The target is a bacterial protein containing an SCP2 domain, a fold commonly associated with lipid binding. Its binding site is a mainly helical surface where hydrophobic side chains lie among lysines and other polar residues.

Target sequence: MAKLDVFSEAWCRAWEDKVKASKDFAVYNKGWQGDIGCVMLKDPAANVAEDQYLYLDFEDGVVNGIRMVDKETAENSKFVISGPYVRWKQVANRELDAVKGMMQGKLKLKGNLPYVVKYLKGVQESIRCLTEVDSKFPDD

Starting design, an 85-residue minibinder: MSEDDRAYKMFLLSSELYAEHFSAEEIAAMNREQFVERMVSLAEEKVGDQLSPDDFESFRRMAAAFFGLVKYGGTMEEVGDEYRQ

Structure prediction before any mutation:
């Protein structure tokens, strides 16, 4: 079947559905409070002309939503993960582990880091769920 | 196993043990040496049969760096930098 365009509403719904279906996510994210903004910095050479912003609304093991948002919404989230588009593509393709990437400075996490670390398995599982979405990247 | 891979593994073990066994109140009341000794004891109990002596040395370094993160804040990049020292 046709791949889902990355940064589309259909893509966000598919990712959201995968995370909602994950029993591991529900367990690992139990107790989590706070929204997550994702900042994917533009890369014109990869056909990403403008920065892209995602919003992950997780609460106590429940996925309330995954959607494309504006800059203000993403950057004013309780936690913000940012980095160049190419790094996000590497994560989605299982070429870069997001946590390892943060330790190497390839992705940045802003917010109460001690809090995030307590739920790190949940963050990792939500990203693993993304790898189950049949994604069409802008530079494919 | 690369040093980056080992650091990553030790970070994940640290985060798991931290999440399971520590409260903010306990962290506020302890120093780095106390944290590291408790983390090593927890690691030995949970996965000691899976870790070599070299793995335990790496874990000690990571637990020390990890304490800075959970007590004072910072970035994951800073944890990696401190671990490599």
């Amino acid at each position: 079947m046709a791949k889902l365009d990355v940064f589309s509403e259909a893509w966000c719904r598919a990712w959201e559905d995968k995370v909602k279906a994950s029993k591991d996510f529900a367990v690992y994210n139990k107790g989590w409070q706070g929204d997550i903004g994702c900042v994917m910095l533009k890369d014109p050479a990869a056909n990403v002309a403008e920065d892209q912003y995602l919003y992950l609304d997780f609460e106590d093991g429940v996925v309330n939503g995954i959607r494309m948002v504006d800059k203000e919404t993403a950057e004013n989230s309780k936690f913000v993960i940012s980095g160049p588009y190419v790094r996000w593509k590497q994560v989605a393709n299982r070429e870069l582990d997001a946590v390892k990437g943060m330790m190497q400075g390839k992705l940045k996490l802003k917010g109460n880091l001690p809090y995030v670390v307590k739920y790190l398995k949940g963050v990792q599982e939500s990203i693993r769920c993304l790898t189950e979405v049949d994604s069409k990247f802008p530079d494919d | 196993m690369s040093e980056d891979d080992r650091a990553y593994k030790m970070f994940l073990l640290s985060s798991e043990l931290y999440a399971e066994h520590f409260s903010a109140e306990e962290i506020a009341a302890m120093n780095r040496e106390q944290f590291v000794e408790r983390m090593v004891s927890l690691a030995e109990e949970k996965v000691g049969d899976q870790l070599s002596p070299d793995d335990f040395e790496s874990f000690r370094r990571m637990a020390a760096a990890f304490f800075g993160l959970v007590k004072y804040g910072g970035t994951m990049e800073e944890v990696g930098d401190e671990y490599r020292q």

The site takes in one helical stretch of the target from V99 to Q104 and another from L113 to Q124, along with D97 and G105 in loops and L109 in a strand. The binder faces it mainly with helices 1, 4 and 5. Every structure and effect described here is computed, and none rests on a binding measurement.

Each variant makes one substitution in the running best, which at first is the starting design, and is compared with it. Substitutions always refer to the binder.

## Variant 1: S15W

What does S15W, a much larger side chain in helix 1, do? It is predicted to impair binding. Serine only grazes the target's V117 and L120, whereas tryptophan rests against V117, L120 and K121 and hydrogen-bonds to the V117 backbone. The binder's M76 also reaches target L120, but its E16 loses a salt bridge to target K121. The bulky ring may disturb that charge pair at a cost the added contacts do not repay.

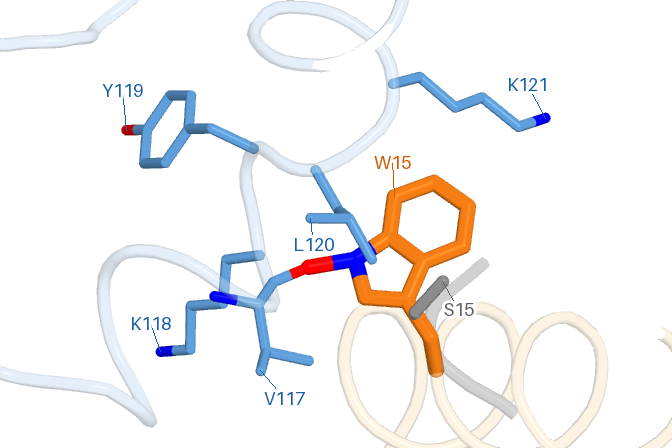
S15W near target V117, L120 and K121, with the old side chain in gray, the new one in orange and target residues in blue. In every panel, a dashed line is a polar contact in that particular model; the text follows the consensus of the predictions, so the two can differ.

## Variant 2: E77L

How does E77L in helix 5 fare? The predicted effect is strongly negative. The glutamate lies against the target's G105 and forms a salt bridge with K108, while its backbone hydrogen-bonds to that of M102. With leucine, the binder cannot be placed reliably on the target. A hydrophobic side chain probably suits this spot beside a lysine poorly, though the individual contacts it costs are unknown.

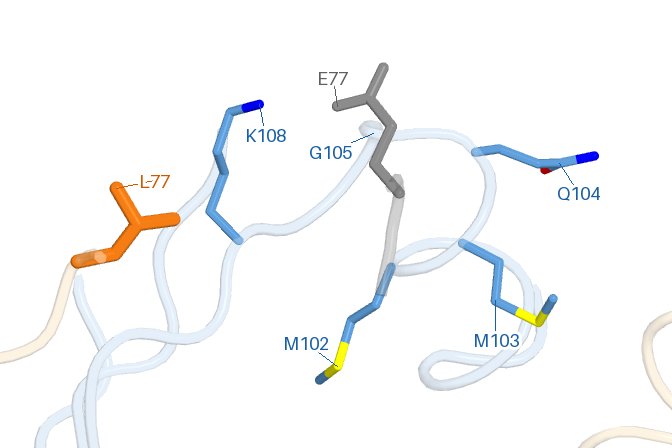
E77L laid onto the earlier design's pose, near target M102, G105 and K108.

## Variant 3: E16Q

What follows when E16Q removes a charge from helix 1? The variant is predicted to bind more weakly. Glutamate lies along the target's K121 and pairs with its charge, while glutamine, similar in size but neutral, keeps no lasting contact. The binder's Y8 and F11 also change partners, with Y8 losing its hydrogen bond to target Q124. The charge seems to help hold this helix in position.

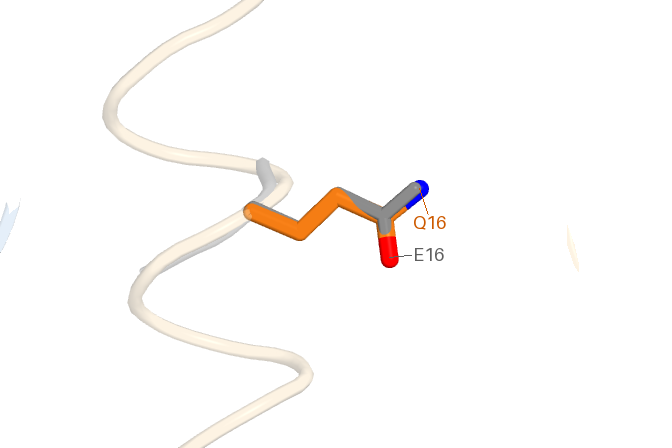
E16Q with the old binder laid onto the new pose, and no target residue close enough to be drawn.

## Variant 4: Y8K

How does the design respond to Y8K in helix 1? This substitution is predicted to be highly damaging. The tyrosine sits against the target's D97, V99 and K100 and hydrogen-bonds to D97 and Q124. The lysine variant has no dependable binding arrangement. Lysine could in principle pair with D97, but it lacks the ring and brings a positive charge near K100, either of which may matter.

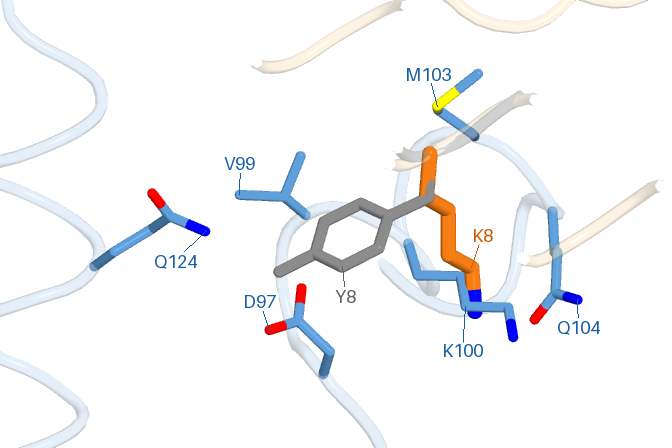
Y8K laid onto the earlier design's pose, near target D97, V99, K100 and Q124.

## Variant 5: F22Y

What comes of F22Y, which adds a hydroxyl in the loop after helix 1? The variant underperforms by a wide margin in silico. The backbone of F22 hydrogen-bonds to the target's K118, whereas Y22 makes no stable contact. Binder F11 moves from target L120 to V117, M76 leaves target M102, and the E16 salt bridge breaks. Because the original bond comes from the backbone, the hydroxyl probably acts indirectly, perhaps by shifting the loop.

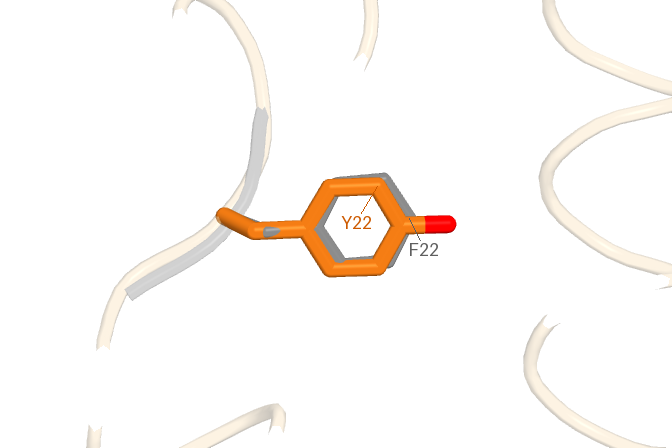
F22Y with the old binder laid onto the new pose, and no target residue near enough to appear.

## Variant 6: Y18E

What happens when Y18E puts an acid in helix 1? The predicted effect is negative. The tyrosine leans on the target's K118, but glutamate forms neither a salt bridge nor any other persistent contact. Binder F11 and L12 find new hydrophobic partners, while the Y8 bond to target Q124 and the E16 salt bridge disappear. The long hydrocarbon portion of K118 appears better served here by a ring than by an opposite charge.

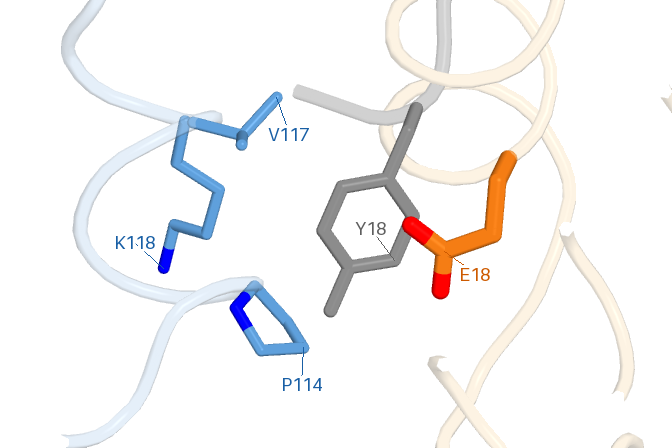
Y18E near target P114, V117 and K118.

## Variant 7: F66E

What is the effect of F66E in helix 4? It is predicted to impair binding severely. Phenylalanine covers the target's V117, and with glutamate the placement of the binder becomes uncertain. Burying a charge against a valine is generally costly, and losing the ring may also unsettle the binder's own packing.

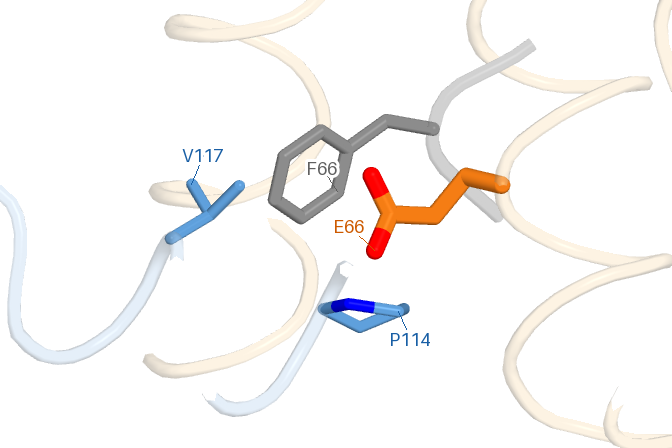
F66E near target P114 and V117.

## Variant 8: F66M

And what of F66M, which keeps that position hydrophobic? It too is predicted to be very damaging. No trustworthy complex emerges, so the fate of the contact with target V117 is unclear. Taken with F66E, this suggests that being nonpolar is not enough and that the size and rigid shape of phenylalanine matter.

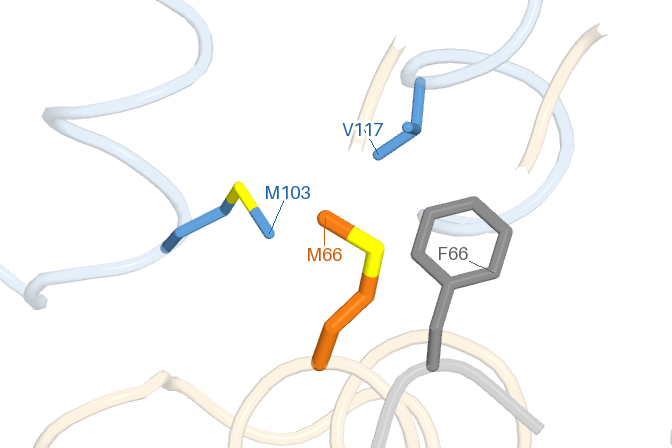
F66M near target M103 and V117.

## Variant 9: E77D

What does shortening the acid in helix 5 with E77D do? The variant is predicted to bind much more weakly. Aspartate keeps the salt bridge to the target's K108 but loses the contact with G105 and the backbone hydrogen bond to M102. In helix 1, Y8 lets go of target Q124, and F11 trades target V99 and L120 for V117. Together with E77L, this suggests that glutamate seats the backbone in a way that charge alone cannot reproduce.

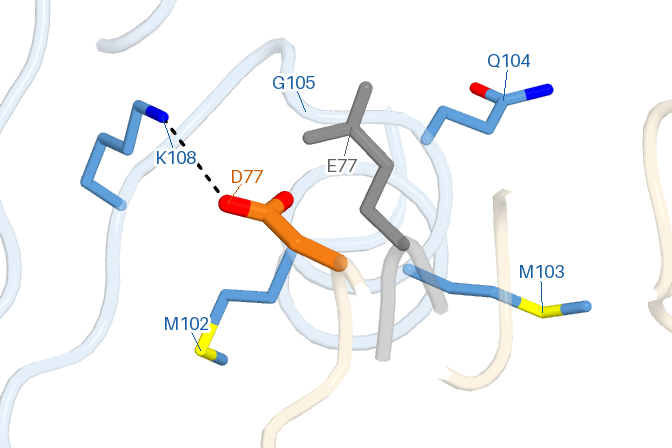
E77D near target M102, G105 and K108.

## Variant 10: S23T

How does S23T, in the loop after helix 1, perform? It is predicted to be advantageous. Serine has no regular contact with the target, and threonine just brushes K118. So light a touch hardly explains the gain, though the extra methyl group may steady the loop beside binder F22. The S23T design becomes the running best.

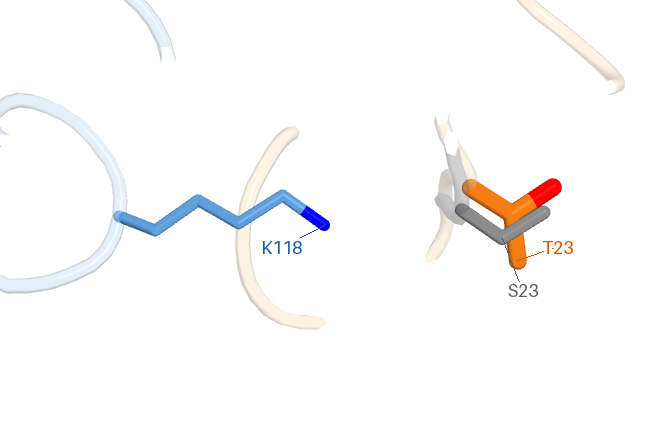
S23T near target K118.

## Variant 11: E57A

What changes with E57A in helix 4? It is predicted to be tolerated, performing about as well as the running best. Neither glutamate nor alanine engages the target consistently, which fits a position outside the interface. The substitution is not kept.

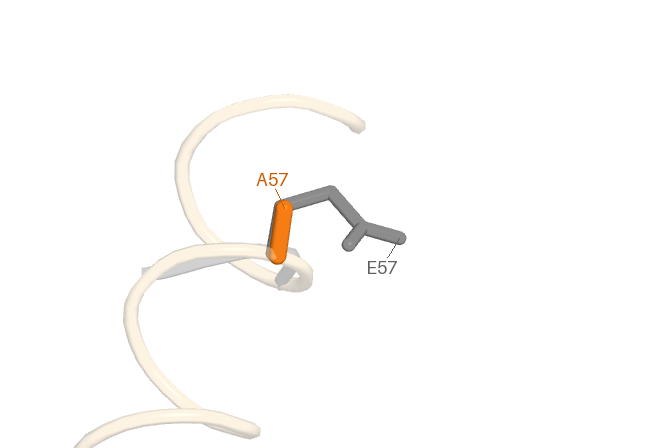
E57A, with no target residue close enough to be drawn.

## Variant 12: V70A

What results from trimming a helix 4 side chain with V70A? The predicted effect is large and negative. Valine only skims the target's P114, and alanine skims N112 and P114, yet the whole binder shifts. Its D4 loses a hydrogen bond to target Q104, and Y8 leaves target D97 and Q124 for M103. The valine may support the binder's shape or angle of approach more than its faint contact suggests.

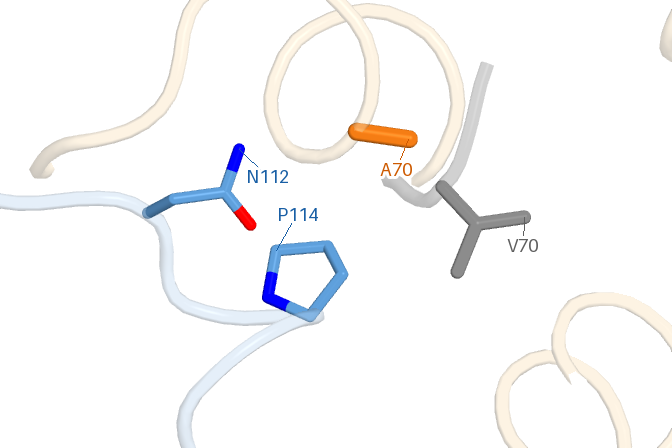
V70A near target N112 and P114.

## Variant 13: E16L

How does E16L in helix 1 compare with the running best? It underperforms greatly in silico. Glutamate offers the target's K121 both side-chain contact and a salt bridge, and the leucine variant has no well-defined position on the target. Leucine cannot pair with the lysine's charge, so this result, like that of E16Q, points to a need for an acid.

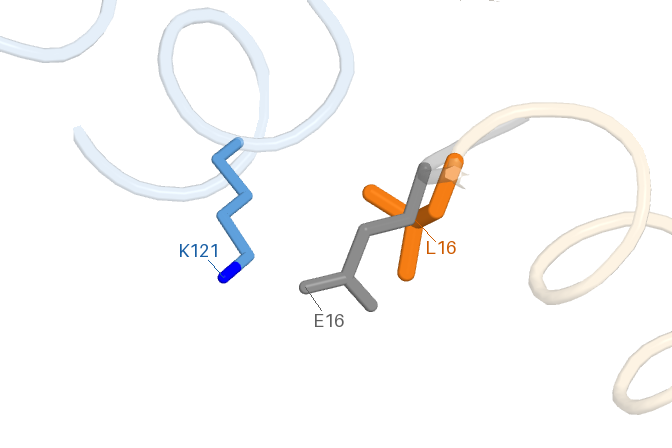
E16L near target K121.

## Variant 14: R6I

What does R6I, early in helix 1, bring? It is predicted to improve binding greatly. Neither arginine nor isoleucine holds a contact with the target, but the interface grows elsewhere. Binder S15 settles against target L120, L69 against P114 and M76 against L109. The effect appears indirect: isoleucine may adjust the binder's helices, or removing a positive charge may help near a lysine-rich site. The contacts do not settle the cause. R6I joins S23T in the running best.

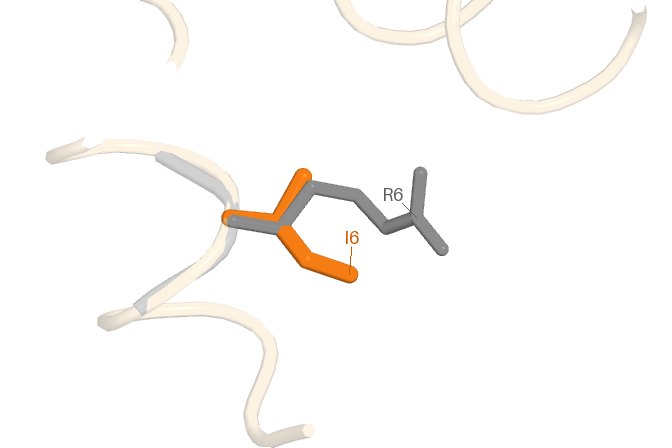
R6I, with no target residue near enough to be shown.

## Variant 15: E16D

What happens when E16D shortens the acid in helix 1? The predicted effect is neutral. Aspartate keeps the salt bridge with the target's K121, though it no longer lies along that side chain, and binder S15 gains a hydrogen bond to the backbone of target V117. Set beside E16Q and E16L, this suggests that charge matters more than length here. The running best retains E16.

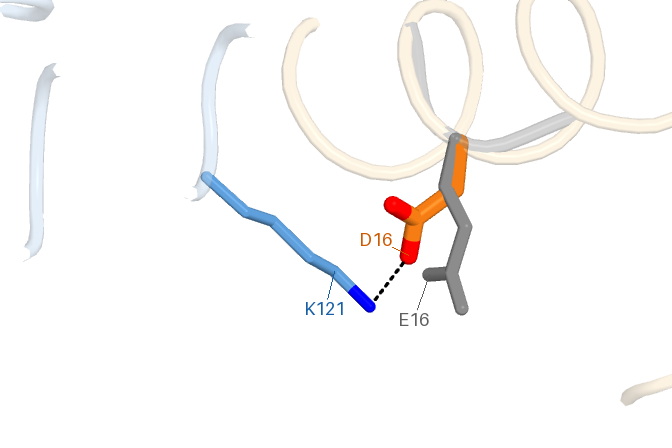
E16D near target K121.

## Variant 16: D4N

How does D4N, at the start of helix 1, fare? The variant is predicted to bind far more weakly. Aspartate hydrogen-bonds to the target's Q104, and with asparagine no convincing bound arrangement is found. Asparagine can also form hydrogen bonds, so the missing negative charge, near target K100 and the helix's own amino end, is a plausible cause.

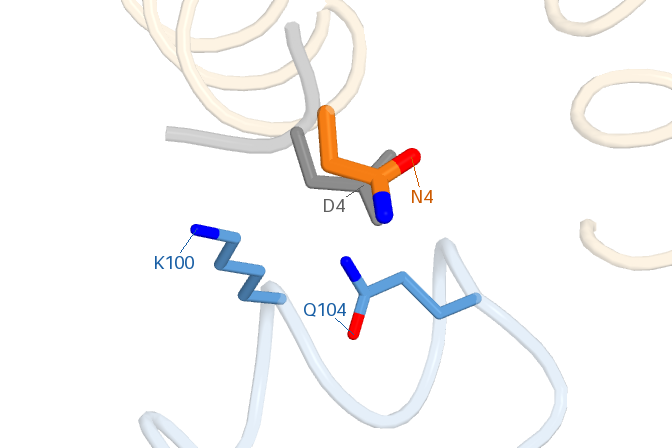
D4N near target K100 and Q104.

## What this target wants from a binder

The best design overall is R6I+S23T. It far outperforms the starting design in silico, and its interface is predicted with confidence.

Final sequence: MSEDDIAYKMFLLSSELYAEHFTAEEIAAMNREQFVERMVSLAEEKVGDQLSPDDFESFRRMAAAFFGLVKYGGTMEEVGDEYRQ

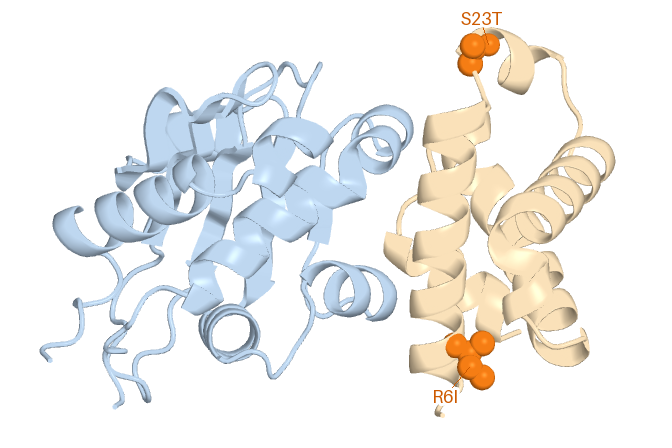
The whole final complex, with the target in pale blue, the binder in pale orange and the side chains that differ from the start as orange spheres.

The predictions favor a hydrophobic center of well-fitted side chains. Binder F11 covers target V99, M103 and L120, while F66 and L69 meet V117, and M76 spans M102, M103, L109 and L113. F11, L69 and M76 are never substituted, so their roles rest on contacts alone. Among the residues tried, phenylalanine is preferred at binder position 66, and tyrosine at 8, where it combines ring contact with hydrogen bonds to target D97 and Q124.

Around that center, the predictions favor acids at particular binder positions: aspartate at 4 for target Q104, the untested D5 for K100, and glutamate or aspartate at 16 for K121. Position 77 prefers glutamate, which in the final design keeps its contacts with target M102 and G105 even without a salt bridge to K108. Target K118 is best served by the Y18 ring, A19 and the F22 backbone. Isoleucine at 6 and threonine at 23 are predicted to help despite little or no direct contact.

The predictions argue against neutralizing the acids at binder positions 4, 16 and 77, shortening E77, or putting the tested charges in place of the rings at 8, 18 and 66. They also disfavor tryptophan at 15, and changes as modest as F22Y, F66M and V70A.